Interviewer: The target is a spore coat protein from Domibacillus, or possibly one domain of it: MMDQTLKDLLDMASLYGLLAKRYEYVDPQKHMHFELLHLKYVDQLEQHFKMLEKHHGPSSFSFSPPNAMY

The starting design is a 94-residue minibinder: MSELSEEEIEEEEKELKKIQERVLKELEKRIDKIVELKNEGKIEEAIKELRIVAKMYIEHGTIVLANGSLKSLIDDFKEIKDEIVEIFNELANQ

Co-folded model of the target and the binder:
């Protein structure tokens, strides 16, 4: 598992969120550009959490033990 | 307004640091809860809490890196990020 990928997503989402805030009342075009990048990396981070939830979710837990299989 | 006095600047810097220290303590408390939930086998709850912590980290972590008056908190926030990544990888590799 690549620790660097999740670490990079946290760094990028944080960086672009800060940049978006920095330009919010200064430059609407830069604000929008950085806000879209921020949301892109937040969405990628959300996909990582959705995958983790699926791995441990009800669909992966719904099977009975093998001796109860038919 | 014109200019903030040195006293007003110092007061604003103290207040900002107090806010980020409170955020740091809350993040640490939630990470302790995540570890507790994981050790109790409550994996789905641990994941939900980890997602909350990651969101809080994104909102606050780089503010500390960008502000020189908060330099003393940099290592603490980097530790929070490392713990988020470590716990995520543990859950992904089980």
């Amino acid at each position: 598992m690549m620790d660097q990928t999740l670490k990079d997503l946290l760094d990028m989402a944080s960086l672009y969120g800060l940049l978006a805030k920095r330009y919010e009342y200064v430059d609407p075009q830069k604000h929008m550009h950085f806000e879209l990048l921020h949301l892109k990396y937040v969405d990628q981070l959300e996909q990582h959490f959705k995958m983790l939830e699926k791995h441990h979710g009800p669909s992966s837990f719904s099977f009975s033990p093998p001796n109860a299989m038919y | 307004m014109s200019e903030l006095s040195e006293e007003e600047i110092e007061e604003e810097e103290k207040e900002l640091k107090k806010i980020q220290e409170r955020v740091l303590k809350e993040l640490e408390k939630r990470i302790d809860k995540i570890v507790e939930l994981k050790n109790e086998g409550k994996i789905e709850e641990a994941i939900k809490e980890l997602r909350i912590v990651a969101k809080m980290y994104i909102e606050h972590g780089t503010i500390v890196l960008a502000n020189g008056s908060l330099k003393s908190l940099i290592d603490d926030f980097k530790e929070i990020k490392d713990e988020i990544v470590e716990i995520f990888n543990e859950l992904a590799n089980q």

How does it sit?

Designer: Its second and third helices lie against the target's helices. Binder L50, A54 and F88 meet target F49, while Y57, I58 and I84 cover target L10. Binder R51 and K81 add salt bridges. All structures and binding outcomes here are predictions from modeled complexes, not measurements.

Interviewer: Take I47Y with R51F, in the binder's second helix. I47 touches target L52, E53 and H56, while R51 rests on F49 and forms salt bridges with E46 and E53.

Designer: This variant is predicted to bind much more weakly. Y47 keeps the same neighbors and F51 meets target L45, E46 and F49, but the bridges vanish. Binder E44 also ends up near target E53, so the charge balance probably suffers.

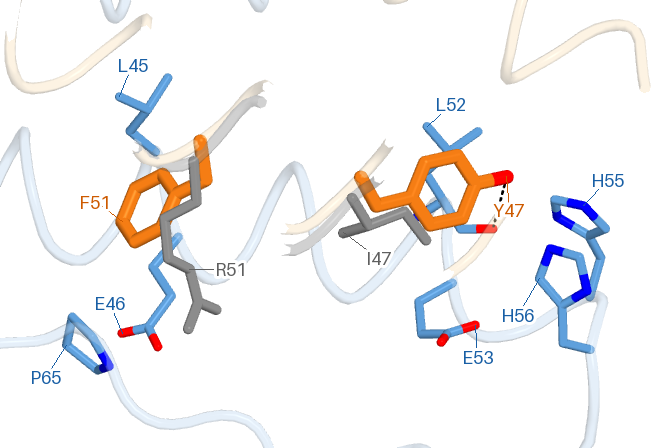
I47Y and R51F near target E46, L52, E53 and H56, with old side chains gray, new ones orange and target residues blue. The close-ups each come from a single predicted structure, whose polar contacts are dashed; the text follows the consensus of the predictions, so the two can differ.

Interviewer: What about smaller side chains at those same contacts, I47T and R51S?

Designer: Again, predicted binding is much weaker. T47 loses target H56, and S51 retains only F49. Short polar residues likely sacrifice both surface coverage and charge pairing.

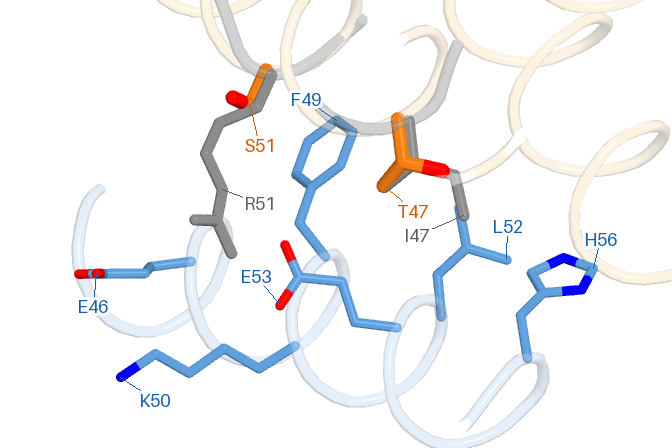
I47T and R51S near target E46, F49, L52, E53 and H56.

Interviewer: Next come T62M and F88Y. T62, in the second helix, touches target S14 and L18 and hydrogen-bonds to the S14 backbone. F88, in the third, sits among target L6, H48, F49 and L52.

Designer: The pair is predicted to bind far more weakly. No reliable pose emerges, so contacts can't tell us why.

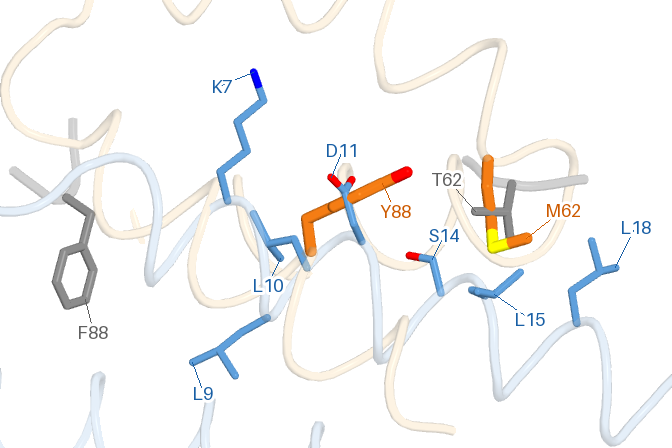
T62M and F88Y, overlaid on the earlier design's pose, with target L10, D11, S14 and L18.

Interviewer: And E44Q with R51K? E44, in the second helix, only grazes target H56, G57 and P58. R51 bridges to E46 and E53.

Designer: This one is predicted to bind more tightly and becomes the current lead. K51 keeps both bridges and lies against target E46 and F49, while Q44 makes little contact. Removing a negative charge near target E53 may help, though the swaps aren't separated.

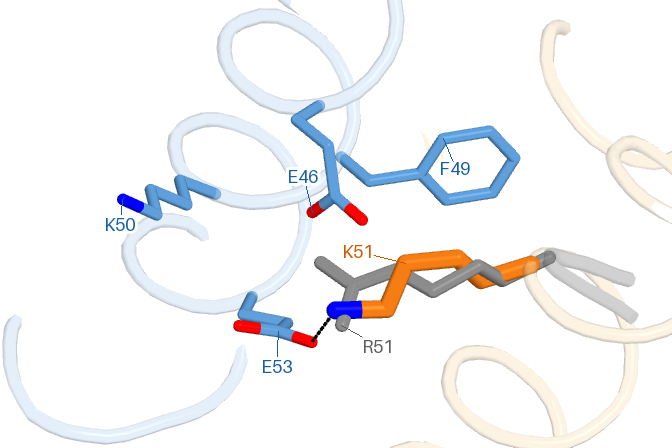
R51K with target E46, F49, K50 and E53.

Interviewer: On that lead, consider T62I with F88Y. T62 now touches target G17, L18 and K21, still bonding to the S14 backbone, and F88 has its original neighbors.

Designer: Tighter binding is predicted, so both swaps carry forward. I62 settles on target S14 and G17, and binder A66 reaches K21. Y88 keeps the ring's contacts and hydrogen-bonds to target H48, including its backbone. Isoleucine may suit the shallow surface at a glycine. Since Y88 is accommodated here, methionine looks the likelier problem earlier, though the background differs.

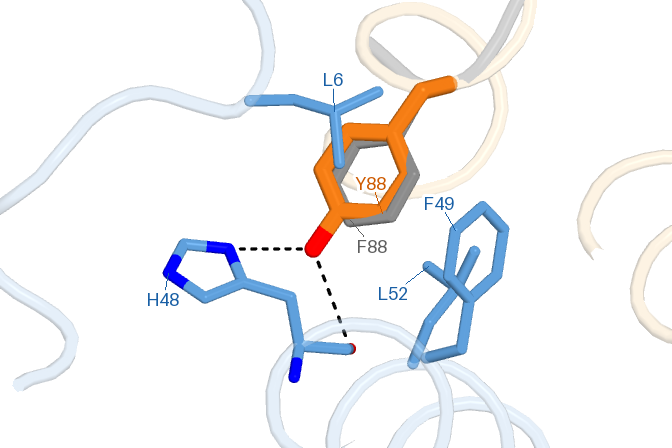
F88Y among target L6, H48, F49 and L52.

Interviewer: How about Q44R and K51M? In the current lead, Q44 hydrogen-bonds to the backbone of target E53 and G57, and K51 rests on F49 and bridges to E46.

Designer: The variant is predicted to bind more weakly. R44 keeps the backbone bond to E53 but loses the one to G57, and M51 touches E46 and F49 without a charge. Farther off, binder L65 and A66 leave target L18 and K21. Any of these losses could contribute.

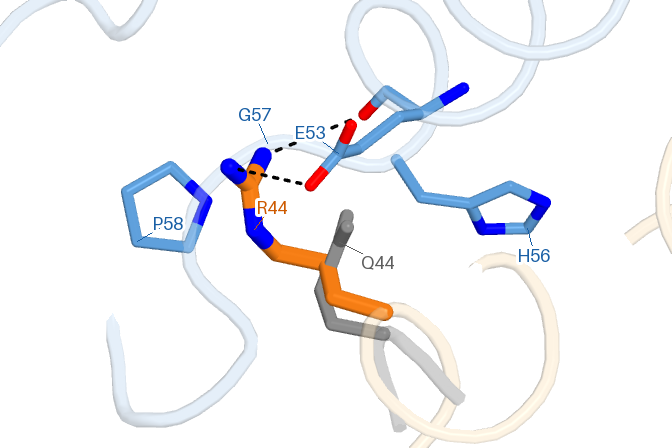
Q44R beside target E53, H56, G57 and P58.

Interviewer: Then L50I with L91I. L50, in the second helix, touches target F49. L91, in the third, touches L52 and makes a backbone hydrogen bond with H56.

Designer: Predicted binding is much weaker. Both isoleucines keep those contacts, but binder I47 loses target H56, and binder K55 loses its salt bridge to E46. Branching close to the backbone may disturb how the helices sit.

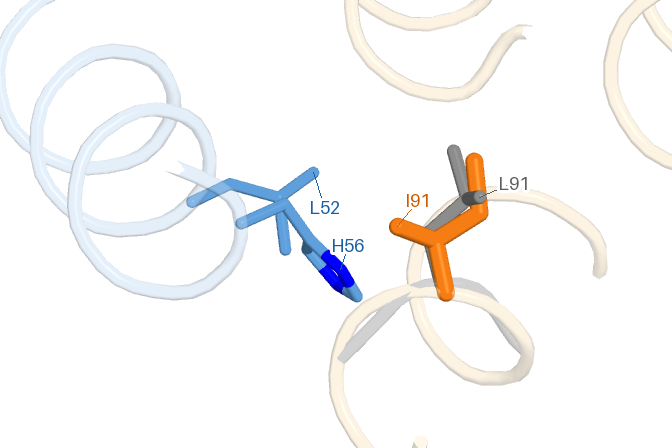
L91I beside target L52 and H56.

Interviewer: What do I62A and N93F do? I62 lies on target S14 and G17, while N93, at the end of the third helix, has no lasting target contact.

Designer: Together they are predicted to bind more weakly. F93 finds no partner either. A62 touches target S14 and L18, but binder L65 and A66 lose their contacts. Alanine may be too small to support that end of the interface.

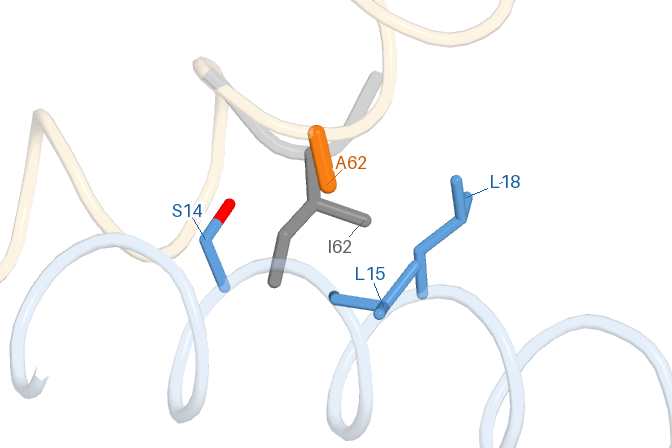
I62A near target S14, L15 and L18, with the old binder overlaid on the new pose.

Interviewer: Now K48Y with L50W. K48, in the second helix, just brushes target E53, and L50 touches F49.

Designer: Much weaker binding is predicted. Y48 only grazes target F49, while W50 reaches L6, L45, F49 and L52. Meanwhile binder Q44 and I47 lose target E53, and A54 loses F49. The large ring probably gains its contacts by displacing its neighbors.

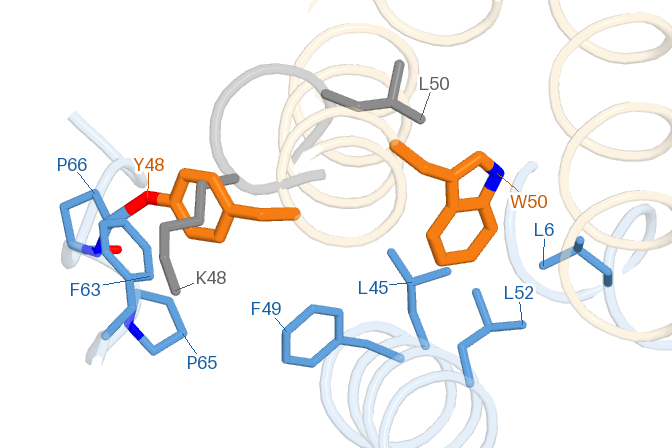
L50W and K48Y near target L6, L45, F49 and L52.

Interviewer: And L50F with N93Y, replacing the leucine on target F49 and the asparagine with no steady partner?

Designer: That variant is predicted to bind far more weakly. Its placement is too uncertain to supply an explanation.

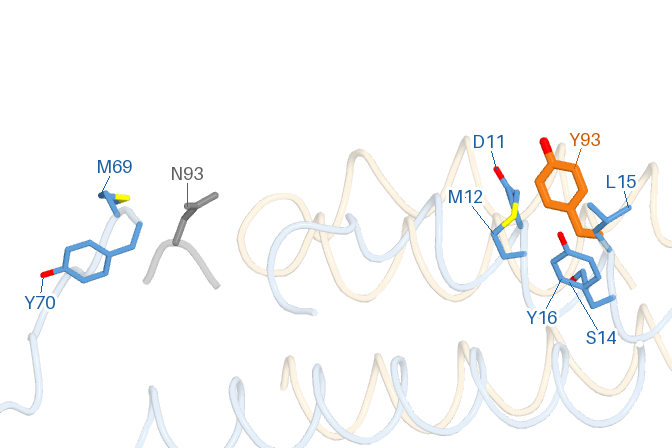
N93Y, overlaid on the earlier design's pose, with target D11, M12, L15 and Y16.

Interviewer: Take L65V and A92Q. L65, in the second helix, touches target L18. A92, in the third, skims L52 and H55.

Designer: The prediction is weaker binding. Q92 gains a backbone hydrogen bond with target H55, but V65 has no steady contact, and binder A66 loses target K21. Valine seems too short to reach L18.

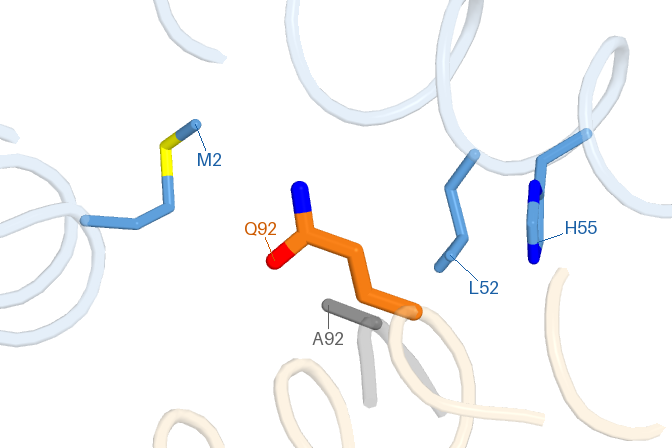
A92Q near target M2, L52 and H55.

Interviewer: What of Q44L with G61I? Q44 bonds to the backbone of target E53 and G57, and G61, in the second helix, makes no consistent target contact.

Designer: This variant is predicted to bind more tightly and takes over as the current lead. L44 trades the hydrogen bonds for packing against target E53 and H56. I61 hardly reaches S14, but replacing glycine may steady the helix. Either swap could be responsible.

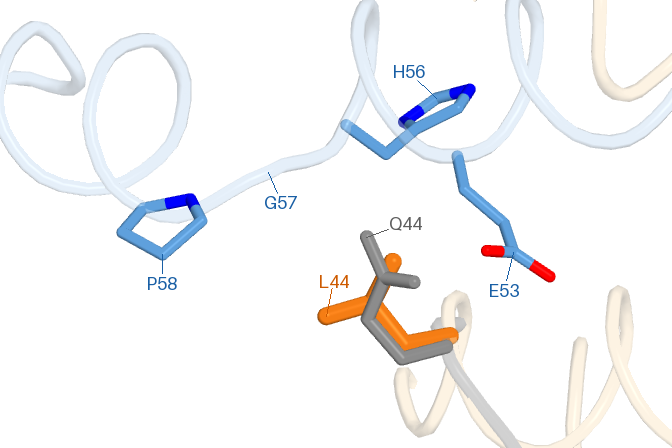
Q44L beside target E53, H56, G57 and P58.

Interviewer: Next, L50P and Q94K. L50 rests on target F49, and Q94, the binder's last residue, makes a backbone hydrogen bond with H55.

Designer: Predicted binding is much weaker, with no dependable pose. Proline cannot donate a backbone hydrogen bond, so it plausibly disrupts the second helix.

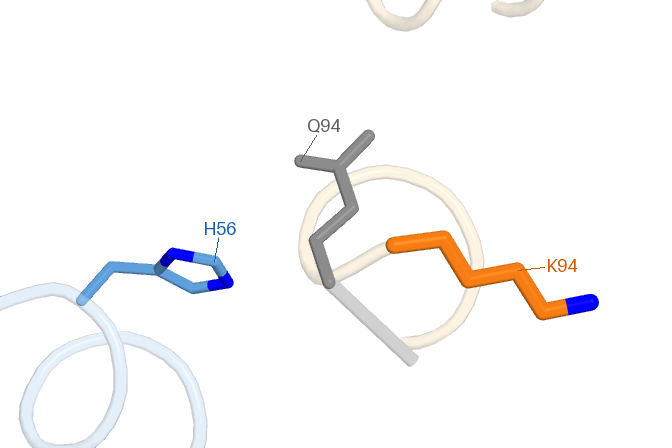
Q94K, overlaid on the earlier design's pose, with target H56.

Interviewer: How does L50F fare with I84Y? L50 touches target F49, while I84, in the third helix, now only skirts L6 and L10.

Designer: The pair is predicted to bind more weakly. Y84 makes firmer contact with both leucines, but F50 scarcely meets F49. Binder L44 and I47 also lose target H56. A ring at 50 may fit poorly here too.

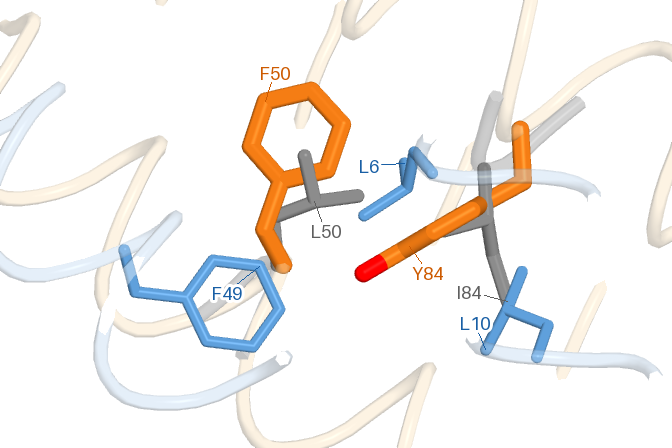
I84Y and L50F near target L6, L10 and F49.

Interviewer: Consider K51M with Y88F. In this lead K51 touches target F49 without a salt bridge. Y88 sits among L6, H48, F49 and L52, bonding to the H48 backbone.

Designer: It is predicted to bind about as tightly, and the lead stays. M51 touches target E46 and F49, and F88 keeps the ring's contacts without the bond. Unless the effects cancel, neither the charge nor the hydroxyl seems essential here, perhaps partly because the lead's K55 pairs with target E46.

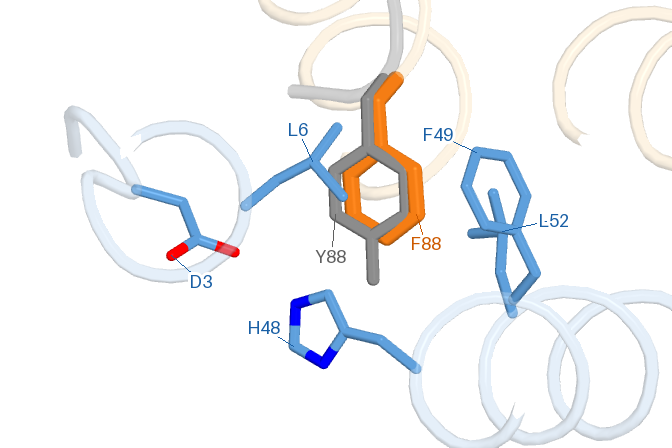
Y88F among target D3, L6, H48, F49 and L52.

Interviewer: And V85F with Y88S? V85, in the third helix, touches target K7, and Y88 fills the site just described.

Designer: They are predicted to bind more weakly. F85 reaches target D3 and K7. S88 hydrogen-bonds to H48 but abandons L6, F49 and L52, suggesting that a hydroxyl can't replace the ring.

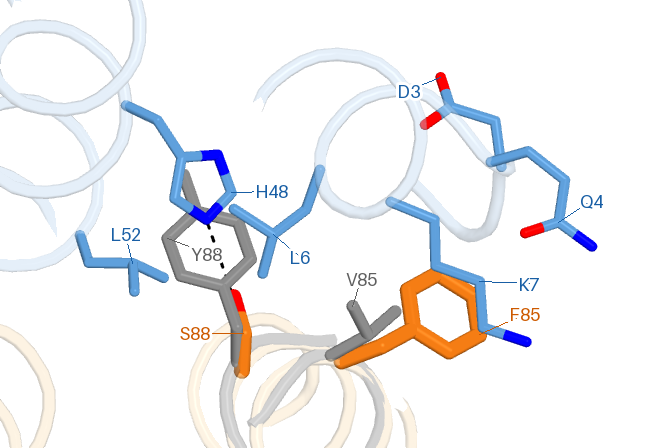
Y88S and V85F near target L6, K7, H48 and L52, with the old binder overlaid on the new pose.

Interviewer: Which design comes out best overall?

Designer: The one carrying E44L, R51K, G61I, T62I and F88Y relative to the start. It is predicted to bind much more tightly than the starting design, with a confidently modeled interface.

Its sequence is: MSELSEEEIEEEEKELKKIQERVLKELEKRIDKIVELKNEGKILEAIKELKIVAKMYIEHIIIVLANGSLKSLIDDFKEIKDEIVEIYNELANQ

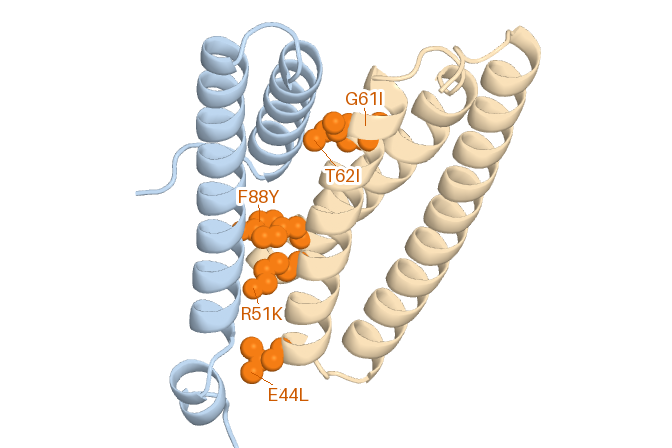
The final complex, with the target pale blue, the binder pale orange and side chains that differ from the start as orange spheres.

Interviewer: So what does this target want from a binder?

Designer: The predictions favor nonpolar coverage of target F49, L52 and H56, with an aromatic ring at binder 88, leucines at 44, 50 and 91, and isoleucine at 47. Position 51 suits a long, flexible side chain, lysine or methionine, and lysine at 55 pairs with target E46. Along the target's other helix, binder Y57 and I58 cover L10, K81 pairs with D11, I62 lies on S14 and G17, and L65 reaches L18. Isoleucine at 61 may help the helix itself.

The swaps come in pairs, so individual effects remain inferences. Still, the predictions argue against replacing L50, shrinking 47, 51, 62, 65 or 88, putting rings at 47 and 51, or using methionine at 62 or a charged residue at 44. Above all, avoid gaining a contact at the expense of the packing around it.